Modelling a nanobody against a RelE/ParE family toxin

Our target is a type II toxin-antitoxin system RelE/ParE family toxin from Actinomycetes: MNLRLREHPRARDELRDAASWYEEEPRLGDEFLDAIDATLTHILEWPLSAPRIPGWDRSPLVRSMGVKLFPYRVMYFITDTEIVILAYSHQKRYPGYWQNRFGS

Our starting nanobody, numbered sequentially along its chain: QVQLVESGGGLVQAGGSLRLSCAASGIDFILYKMAWYRQDPGKQRALVARIKSGGSTVYDDSVKGRFTISRDNAKNTVHLQMNSLKPEDTAVYYCNAILFKVGPGYWGQGTQVTVSS

This is the structural model for those sequences.
Amino acid sequence: MNLRLREHPRARDELRDAASWYEEEPRLGDEFLDAIDATLTHILEWPLSAPRIPGWDRSPLVRSMGVKLFPYRVMYFITDTEIVILAYSHQKRYPGYWQNRFGS
Amino acid sequence: QVQLVESGGGLVQAGGSLRLSCAASGIDFILYKMAWYRQDPGKQRALVARIKSGGSTVYDDSVKGRFTISRDNAKNTVHLQMNSLKPEDTAVYYCNAILFKVGPGYWGQGTQVTVSS
Repeated sequence: MNLRLREHPRARDELRDAASWYEEEPRLGDEFLDAIDATLTHILEWPLSAPRIPGWDRSPLVRSMGVKLFPYRVMYFITDTEIVILAYSHQKRYPGYWQNRFGS
Repeated sequence: QVQLVESGGGLVQAGGSLRLSCAASGIDFILYKMAWYRQDPGKQRALVARIKSGGSTVYDDSVKGRFTISRDNAKNTVHLQMNSLKPEDTAVYYCNAILFKVGPGYWGQGTQVTVSS
């Protein structure tokens, strides 16, 4: 069964804001989005390969994968039918800021 | 609702030019790679040109130097300037938007381009 990718609306907001920010500096918006795409492709191929977030023992289990060359991590959890992207988290955000996003 | 609406197709003589336009709504346009595909009867859609949000482009070899893809992120539009048209460019041209390889892509309804000899 192929899992479907779903993004939380506030994760989509984070992606849009980050892409816009990188487009304004040295024009890195395309590189950033390519790196995100590669990260999501890996997550869909190997959903259980990313480490669980340390210290998070609540249900659902949350995993994170670093975005190569950018200070972001993709936070996600897995259901029977979906991979749910909780956040595209900049490394400076406080841990667990996304914890209210599980209700879809 | 996601909508991609193509315009600018039509009949043109060989050697002529056309400019295709695609207006996008219902997507975060800056996140999407935009593309033009074309389809000959009985064949699969084939990539003509793609443009990333930052302006980097890819072209099929058969159209390099003749076609130019461009986008306006403020207006949510993508264009295909088609110069030096040949009868073999005759096809239905489709606007395409894709964010991630693994996510859904979106397609317009297509616009017919017919190049007469």

Every structure and binding outcome here is a computed prediction, with no affinity measurement behind it.

Trial 1. We begin in the binder's CDR2 with G54K. Gly54 makes a backbone hydrogen bond to the target's Asp30. Predicted binding is weaker, so the starting design remains the incumbent, our best so far. Lysine keeps that bond, lies against the target's Glu23 and Asp30, and forms a salt bridge with Glu31, but the binder's Leu31 loses contact with the target's Arg12. Perhaps fitting in the long side chain shifts the binder enough to outweigh the new charge pair.

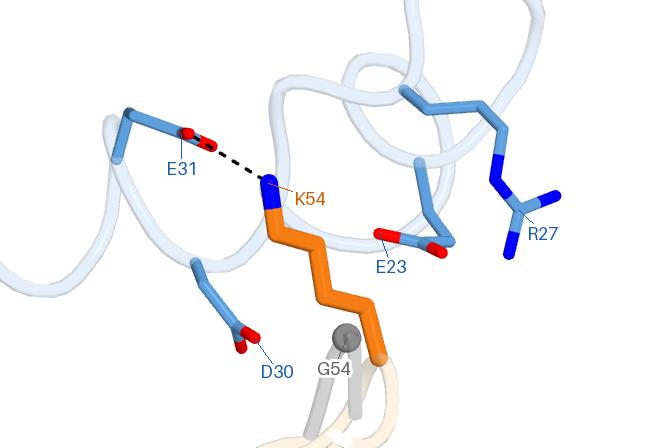
The G54K swap, with the old side chain in gray, the new one in orange, and target residues Glu23, Arg27, Asp30 and Glu31 in blue. Dashes in these pictures mark polar contacts in a single prediction; a bond that most other predictions lack is treated as absent in the text.

Trial 2. G54I replaces the same glycine, again the backbone partner of the target's Asp30. This time predicted binding is about the same, and glycine stays. Isoleucine touches the target's Glu23, Arg27, Gly29 and Asp30, with backbone hydrogen bonds to Arg27 and Asp30. The cost of accommodating its bulk may cancel those additions.

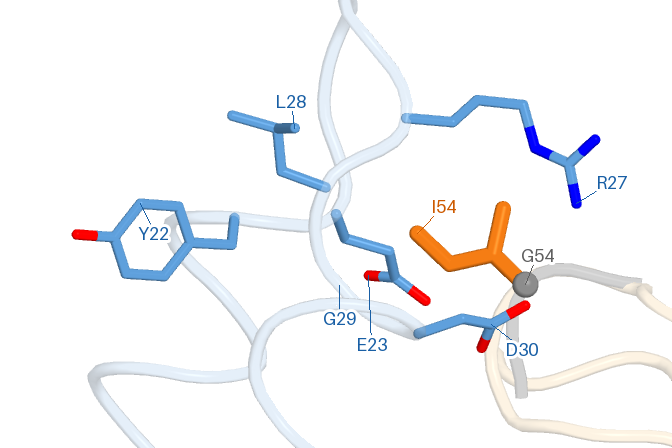
G54I near the target's Glu23, Arg27, Gly29 and Asp30.

Trial 3. Over in CDR3, V102Y replaces a valine resting on the target's Leu44. The swap leaves predicted binding essentially unchanged, and we keep valine. Tyrosine covers the target's Thr41 as well as Leu44 and hydrogen-bonds to Glu45. That bond may be worth little if water serves both partners equally well.

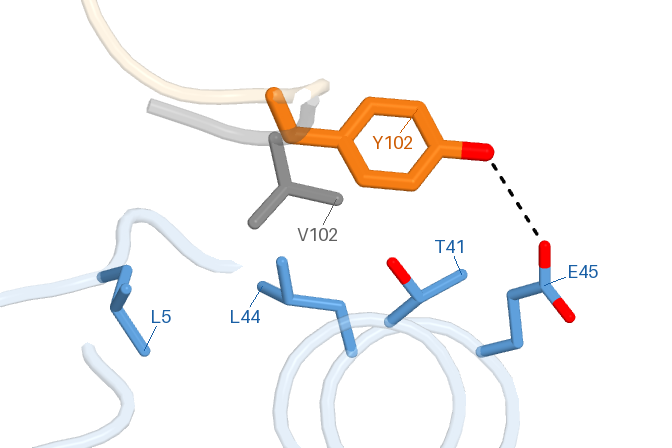
V102Y with the target's Thr41, Leu44 and Glu45.

Trial 4. Four swaps come together: D28E, Y32D, S56G and F100V. In CDR1, Asp28 forms salt bridges with the target's Arg12 and Arg16, and Tyr32 grazes Arg12. Ser56 in CDR2 skims the target's Asp30, while Phe100 in CDR3 sits against Leu15, Ile36, Asp37 and Leu40. Predicted binding is far weaker, and the incumbent stands. The model cannot place this binder reliably, so we have no new contacts to read. Shrinking Phe100 plausibly uncovers a hydrophobic patch, but we cannot single out one swap.

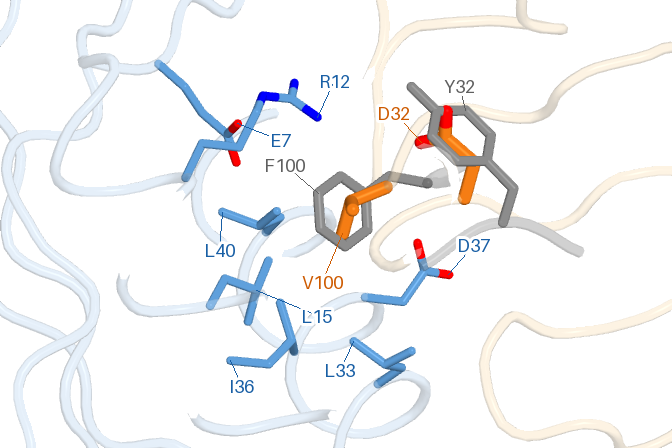
F100V and Y32D, with target residues including Arg12, Leu15, Ile36, Asp37 and Leu40.

Trial 5. V102I adds one carbon to the valine beside the target's Leu44. We see no real change in predicted binding, and valine stays. Isoleucine reaches the target's Thr41 too, as tyrosine does, which suggests that extra coverage here counts for little.

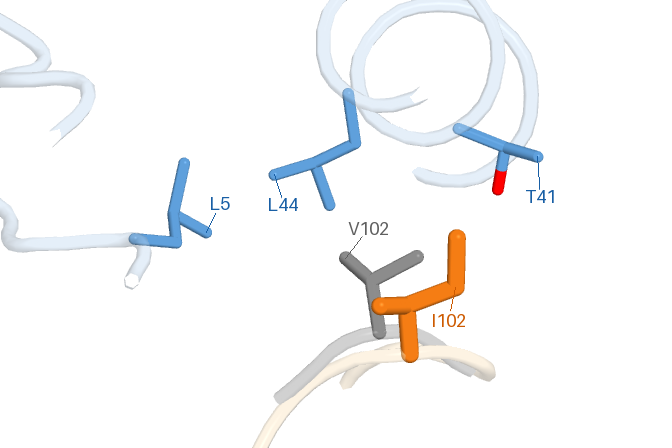
V102I beside the target's Leu5, Thr41 and Leu44.

Trial 6. Now we combine Y32G, K52H, G55A and L99E. Lys52 in CDR2 leans on the target's Asp30 and forms a salt bridge with Asp34. The others make only glancing contact, Tyr32 and CDR3's Leu99 with the target's Arg12, and Gly55 with Asp30. The result is far weaker predicted binding, so none is kept. No trustworthy arrangement of the complex emerges. Histidine, shorter and mostly neutral, would probably give up the salt bridge, though the other swaps could matter as much.

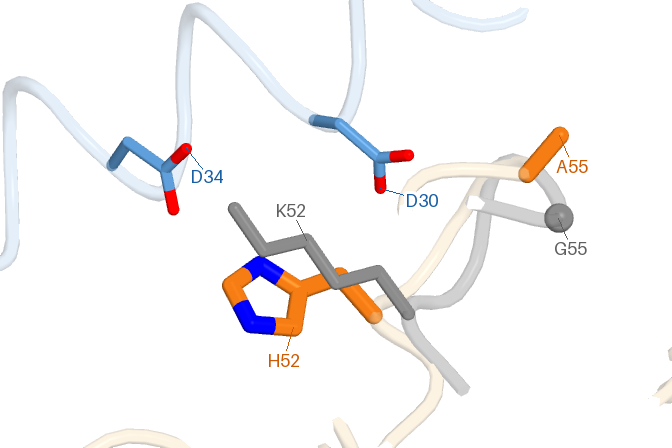
K52H and G55A near the target's Asp30 and Asp34.

Trial 7. L31T changes a CDR1 leucine nestled among the target's Arg12, Leu15, Arg16 and Leu33. Predicted binding weakens, and leucine stays. Threonine still touches the first three and hydrogen-bonds to Arg12, but falls short of Leu33. The binder's Ser56 also gains a hydrogen bond to the target's Asp30. Two new polar bonds apparently cannot replace a larger, oily side chain among leucines and arginine stalks.

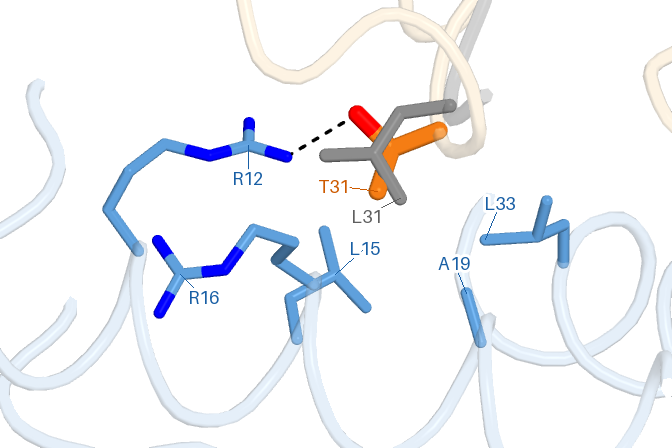
L31T among the target's Arg12, Leu15, Arg16 and Leu33.

Trial 8. G105E replaces a CDR3 glycine that has no lasting contact with the target. Predicted binding is stronger, and this design becomes the incumbent. Glutamate makes no lasting contact either, so the interface does not explain the gain. It may restrain the loop or alter the overall charge, but that is conjecture.

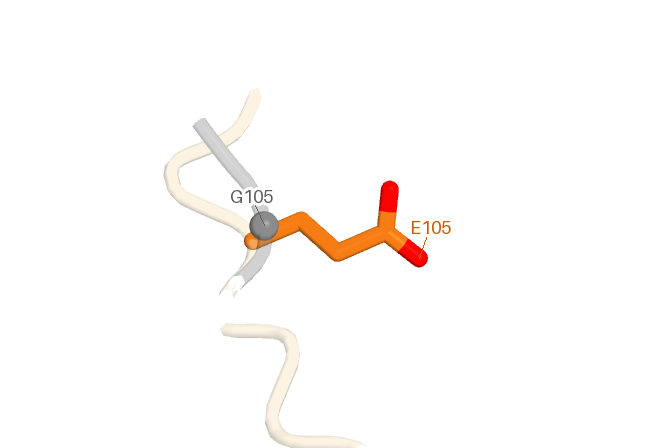
G105E, with no target residue close enough to be drawn.

Trial 9. S56T adds a methyl group to a serine that only brushes the target's Asp30. Predicted binding holds about level, so serine stays. Threonine hydrogen-bonds to Asp30, but the binder already offers that residue several partners, and another may add little.

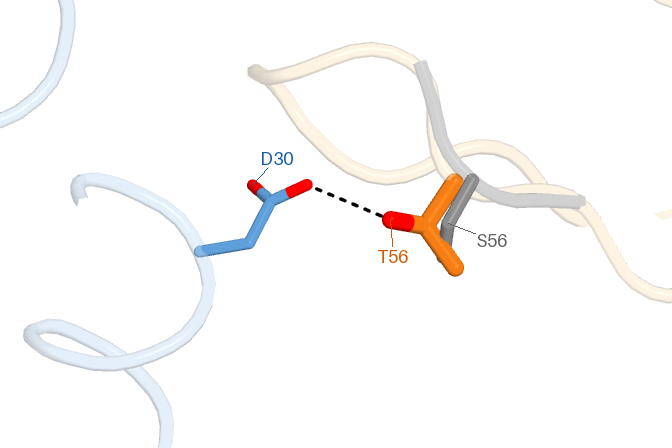
S56T beside the target's Asp30.

Trial 10. Y32V removes the ring that grazes the target's Arg12. There is little difference in predicted binding, and we retain tyrosine. Valine makes no consistent target contact. Elsewhere, the binder's Val102 picks up the target's Leu40, while the binder's Leu31 loses the target's Leu33. The ring seems dispensable, and losing that one leucine contact is apparently not decisive by itself.

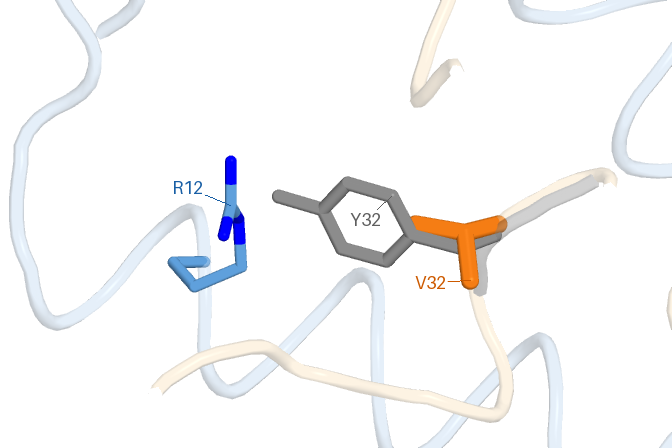
Y32V near the target's Arg12.

Trial 11. D28W replaces the aspartate that rests on the target's Arg16 and pairs with both it and Arg12. The swap gives weaker predicted binding, and the incumbent is unchanged. Tryptophan still lies against Arg16, but both salt bridges disappear, as does one between the binder's Lys33 and the target's Asp37. A neutral ring is probably a poor substitute for negative charge between two arginines.

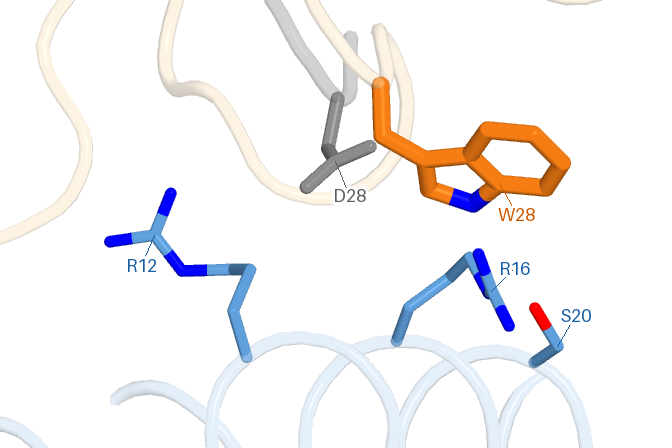
D28W with the target's Arg12, Arg16 and Ser20.

Trial 12. We return to Gly54 and its backbone bond to the target's Asp30, now with G54A. Predicted binding comes out stronger, so alanine joins Glu105 in the incumbent. The bond survives, and the binder's Ser56 gains its own backbone bond to Asp30. A methyl group may steady the loop without the crowding that isoleucine or lysine could bring.

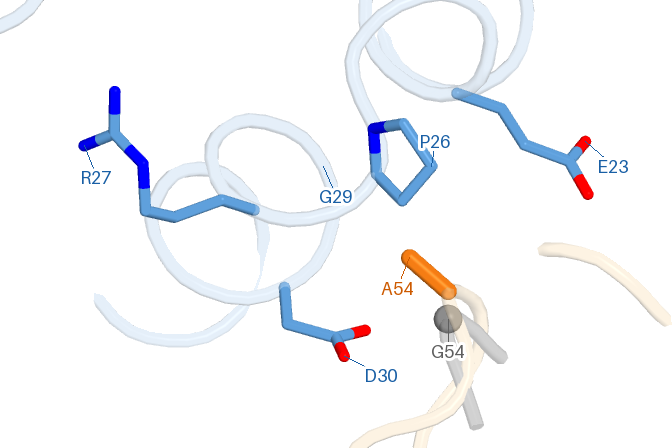
G54A near the target's Glu23, Pro26, Arg27 and Asp30.

Trial 13. V102T puts a hydroxyl on the valine, which in this incumbent touches the target's Thr41 and Leu44. Predicted binding scarcely moves, and valine stays. Threonine keeps only Leu44. All four residues tested here reach that leucine and fare alike, so the position appears tolerant.

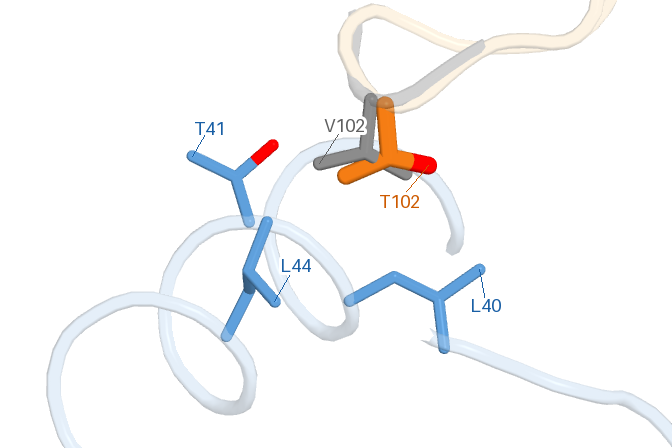
V102T beside the target's Leu40, Thr41 and Leu44.

Trial 14. Here we make G55F, S56T, L99Y and G103T together. Gly55 skims the target's Asp30, and Ser56 now bonds to it through backbone and side chain. In CDR3, Leu99 grazes the target's Arg12, and Gly103 has no sustained contact. With these swaps predicted binding is stronger, and all four enter the incumbent. Phe55 lies on the target's Pro26 and Arg27 and makes a backbone bond to Asp30. Tyr99 touches the target's Glu7, Arg12 and Leu15 and hydrogen-bonds to Glu7 and Tyr88, both on strands. Thr56 keeps serine's bonds, and Thr103 stays clear of the target. Other contacts shift: the binder's Ile30 gains the target's Ala19, Leu31 gains Arg16, Phe100 trades Leu15 and Ile36 for Leu5, and Lys101 loses its backbone bond to Asp37. The two new rings are plausible contributors, since both cover more surface, but neither is tested alone.

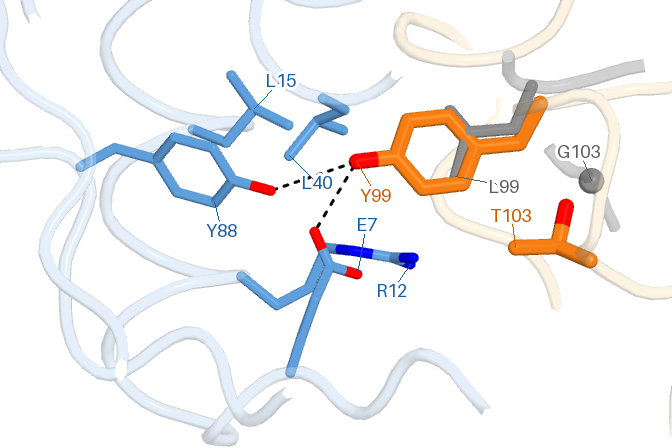
L99Y and G103T, with the target's Glu7, Arg12, Leu15, Leu40 and Tyr88.

Trial 15. L31G removes the side chain held among the target's Arg12, Leu15, Arg16 and Leu33. Far weaker predicted binding follows, so leucine stays. Glycine only skims Arg12 and Leu33. The binder's Asp28 and Ile30 gain backbone bonds to the target's Arg12, and Ala54 meets Glu23. However, Ile30 loses the target's Ala19, Phe55 loses Arg27, and framework Asn73 loses its hydrogen bond to Glu23. Taken with threonine, this suggests that the site needs filling, with a larger penalty the more of leucine we remove.

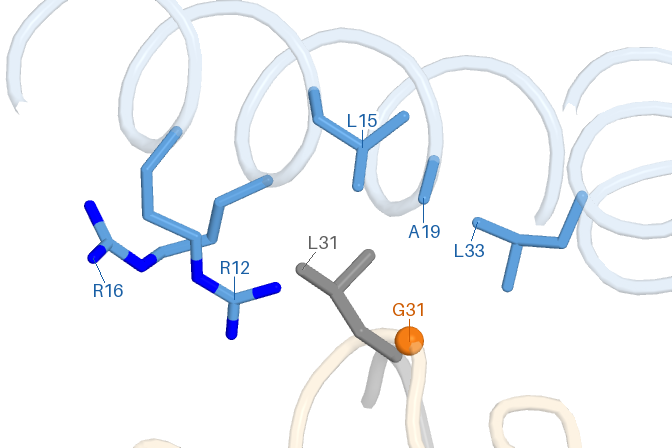
L31G among the target's Arg12, Leu15, Arg16, Ala19 and Leu33.

Trial 16. I30G removes a CDR1 side chain spanning the target's Ala19, Ser20 and Glu23. Predicted binding becomes far weaker, and isoleucine is retained. Glycine makes no stable contact. The binder's Asp28 loses its salt bridge to the target's Arg12 and its packing against Arg16, and Phe55 slips off Arg27. Ala54 gains the target's Glu23 and Phe100 regains Leu15 and Ile36, without making up the loss. Isoleucine probably both covers this helix and positions its own loop.

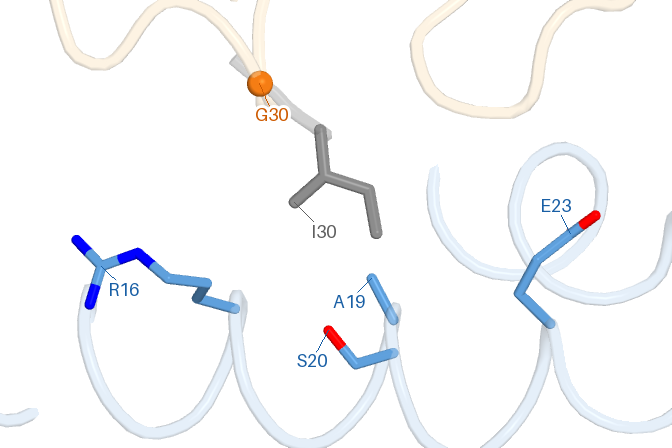
I30G beside the target's Arg16, Ala19, Ser20 and Glu23.

Our overall best is the design from trial 14, carrying G54A, G55F, S56T, L99Y, G103T and G105E. Its interface is modelled with confidence, and its predicted binding is far stronger than that of the starting design.

Its sequence is: QVQLVESGGGLVQAGGSLRLSCAASGIDFILYKMAWYRQDPGKQRALVARIKSAFTTVYDDSVKGRFTISRDNAKNTVHLQMNSLKPEDTAVYYCNAIYFKVTPEYWGQGTQVTVSS

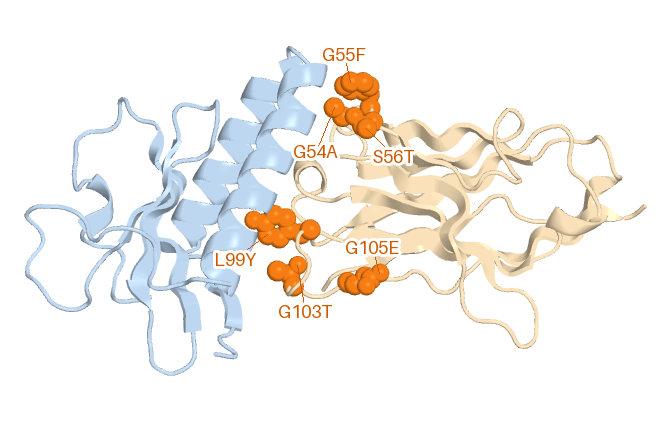
The final complex, with the target in pale blue, the binder in pale orange, and side chains that differ from the start as orange spheres.

So what does this target want? The predictions most clearly favor substantial hydrophobic side chains in CDR1: Ile30 over the target's Ala19, Ser20 and Glu23, and Leu31 among Arg12, Leu15, Arg16 and Leu33. Beside them, they favor a negative charge at binder position 28, facing the two arginines. The best model also pairs the binder's Lys33 and Lys52 with the target's Asp37 and Asp34, though neither lysine is tested alone.

In CDR2, the favored design surrounds the target's Asp30 with hydrogen bonds from binder positions 53 to 56, with a small alanine at 54 and a ring at 55 over the target's Pro26. In CDR3, it sets Tyr99 against the target's Glu7 and Tyr88, and Phe100 against Leu5, Leu40 and Leu44. Support for these three rings comes only from combined swaps. Glutamate at binder position 105 is favored for reasons the contacts leave open, while 32 and 102 tolerate the single swaps tried.

The predictions argue against stripping the side chain from binder position 30, shrinking 31, trading the charge at 28 for bulk, or putting lysine at 54. They also caution us against judging a swap by its new contacts alone.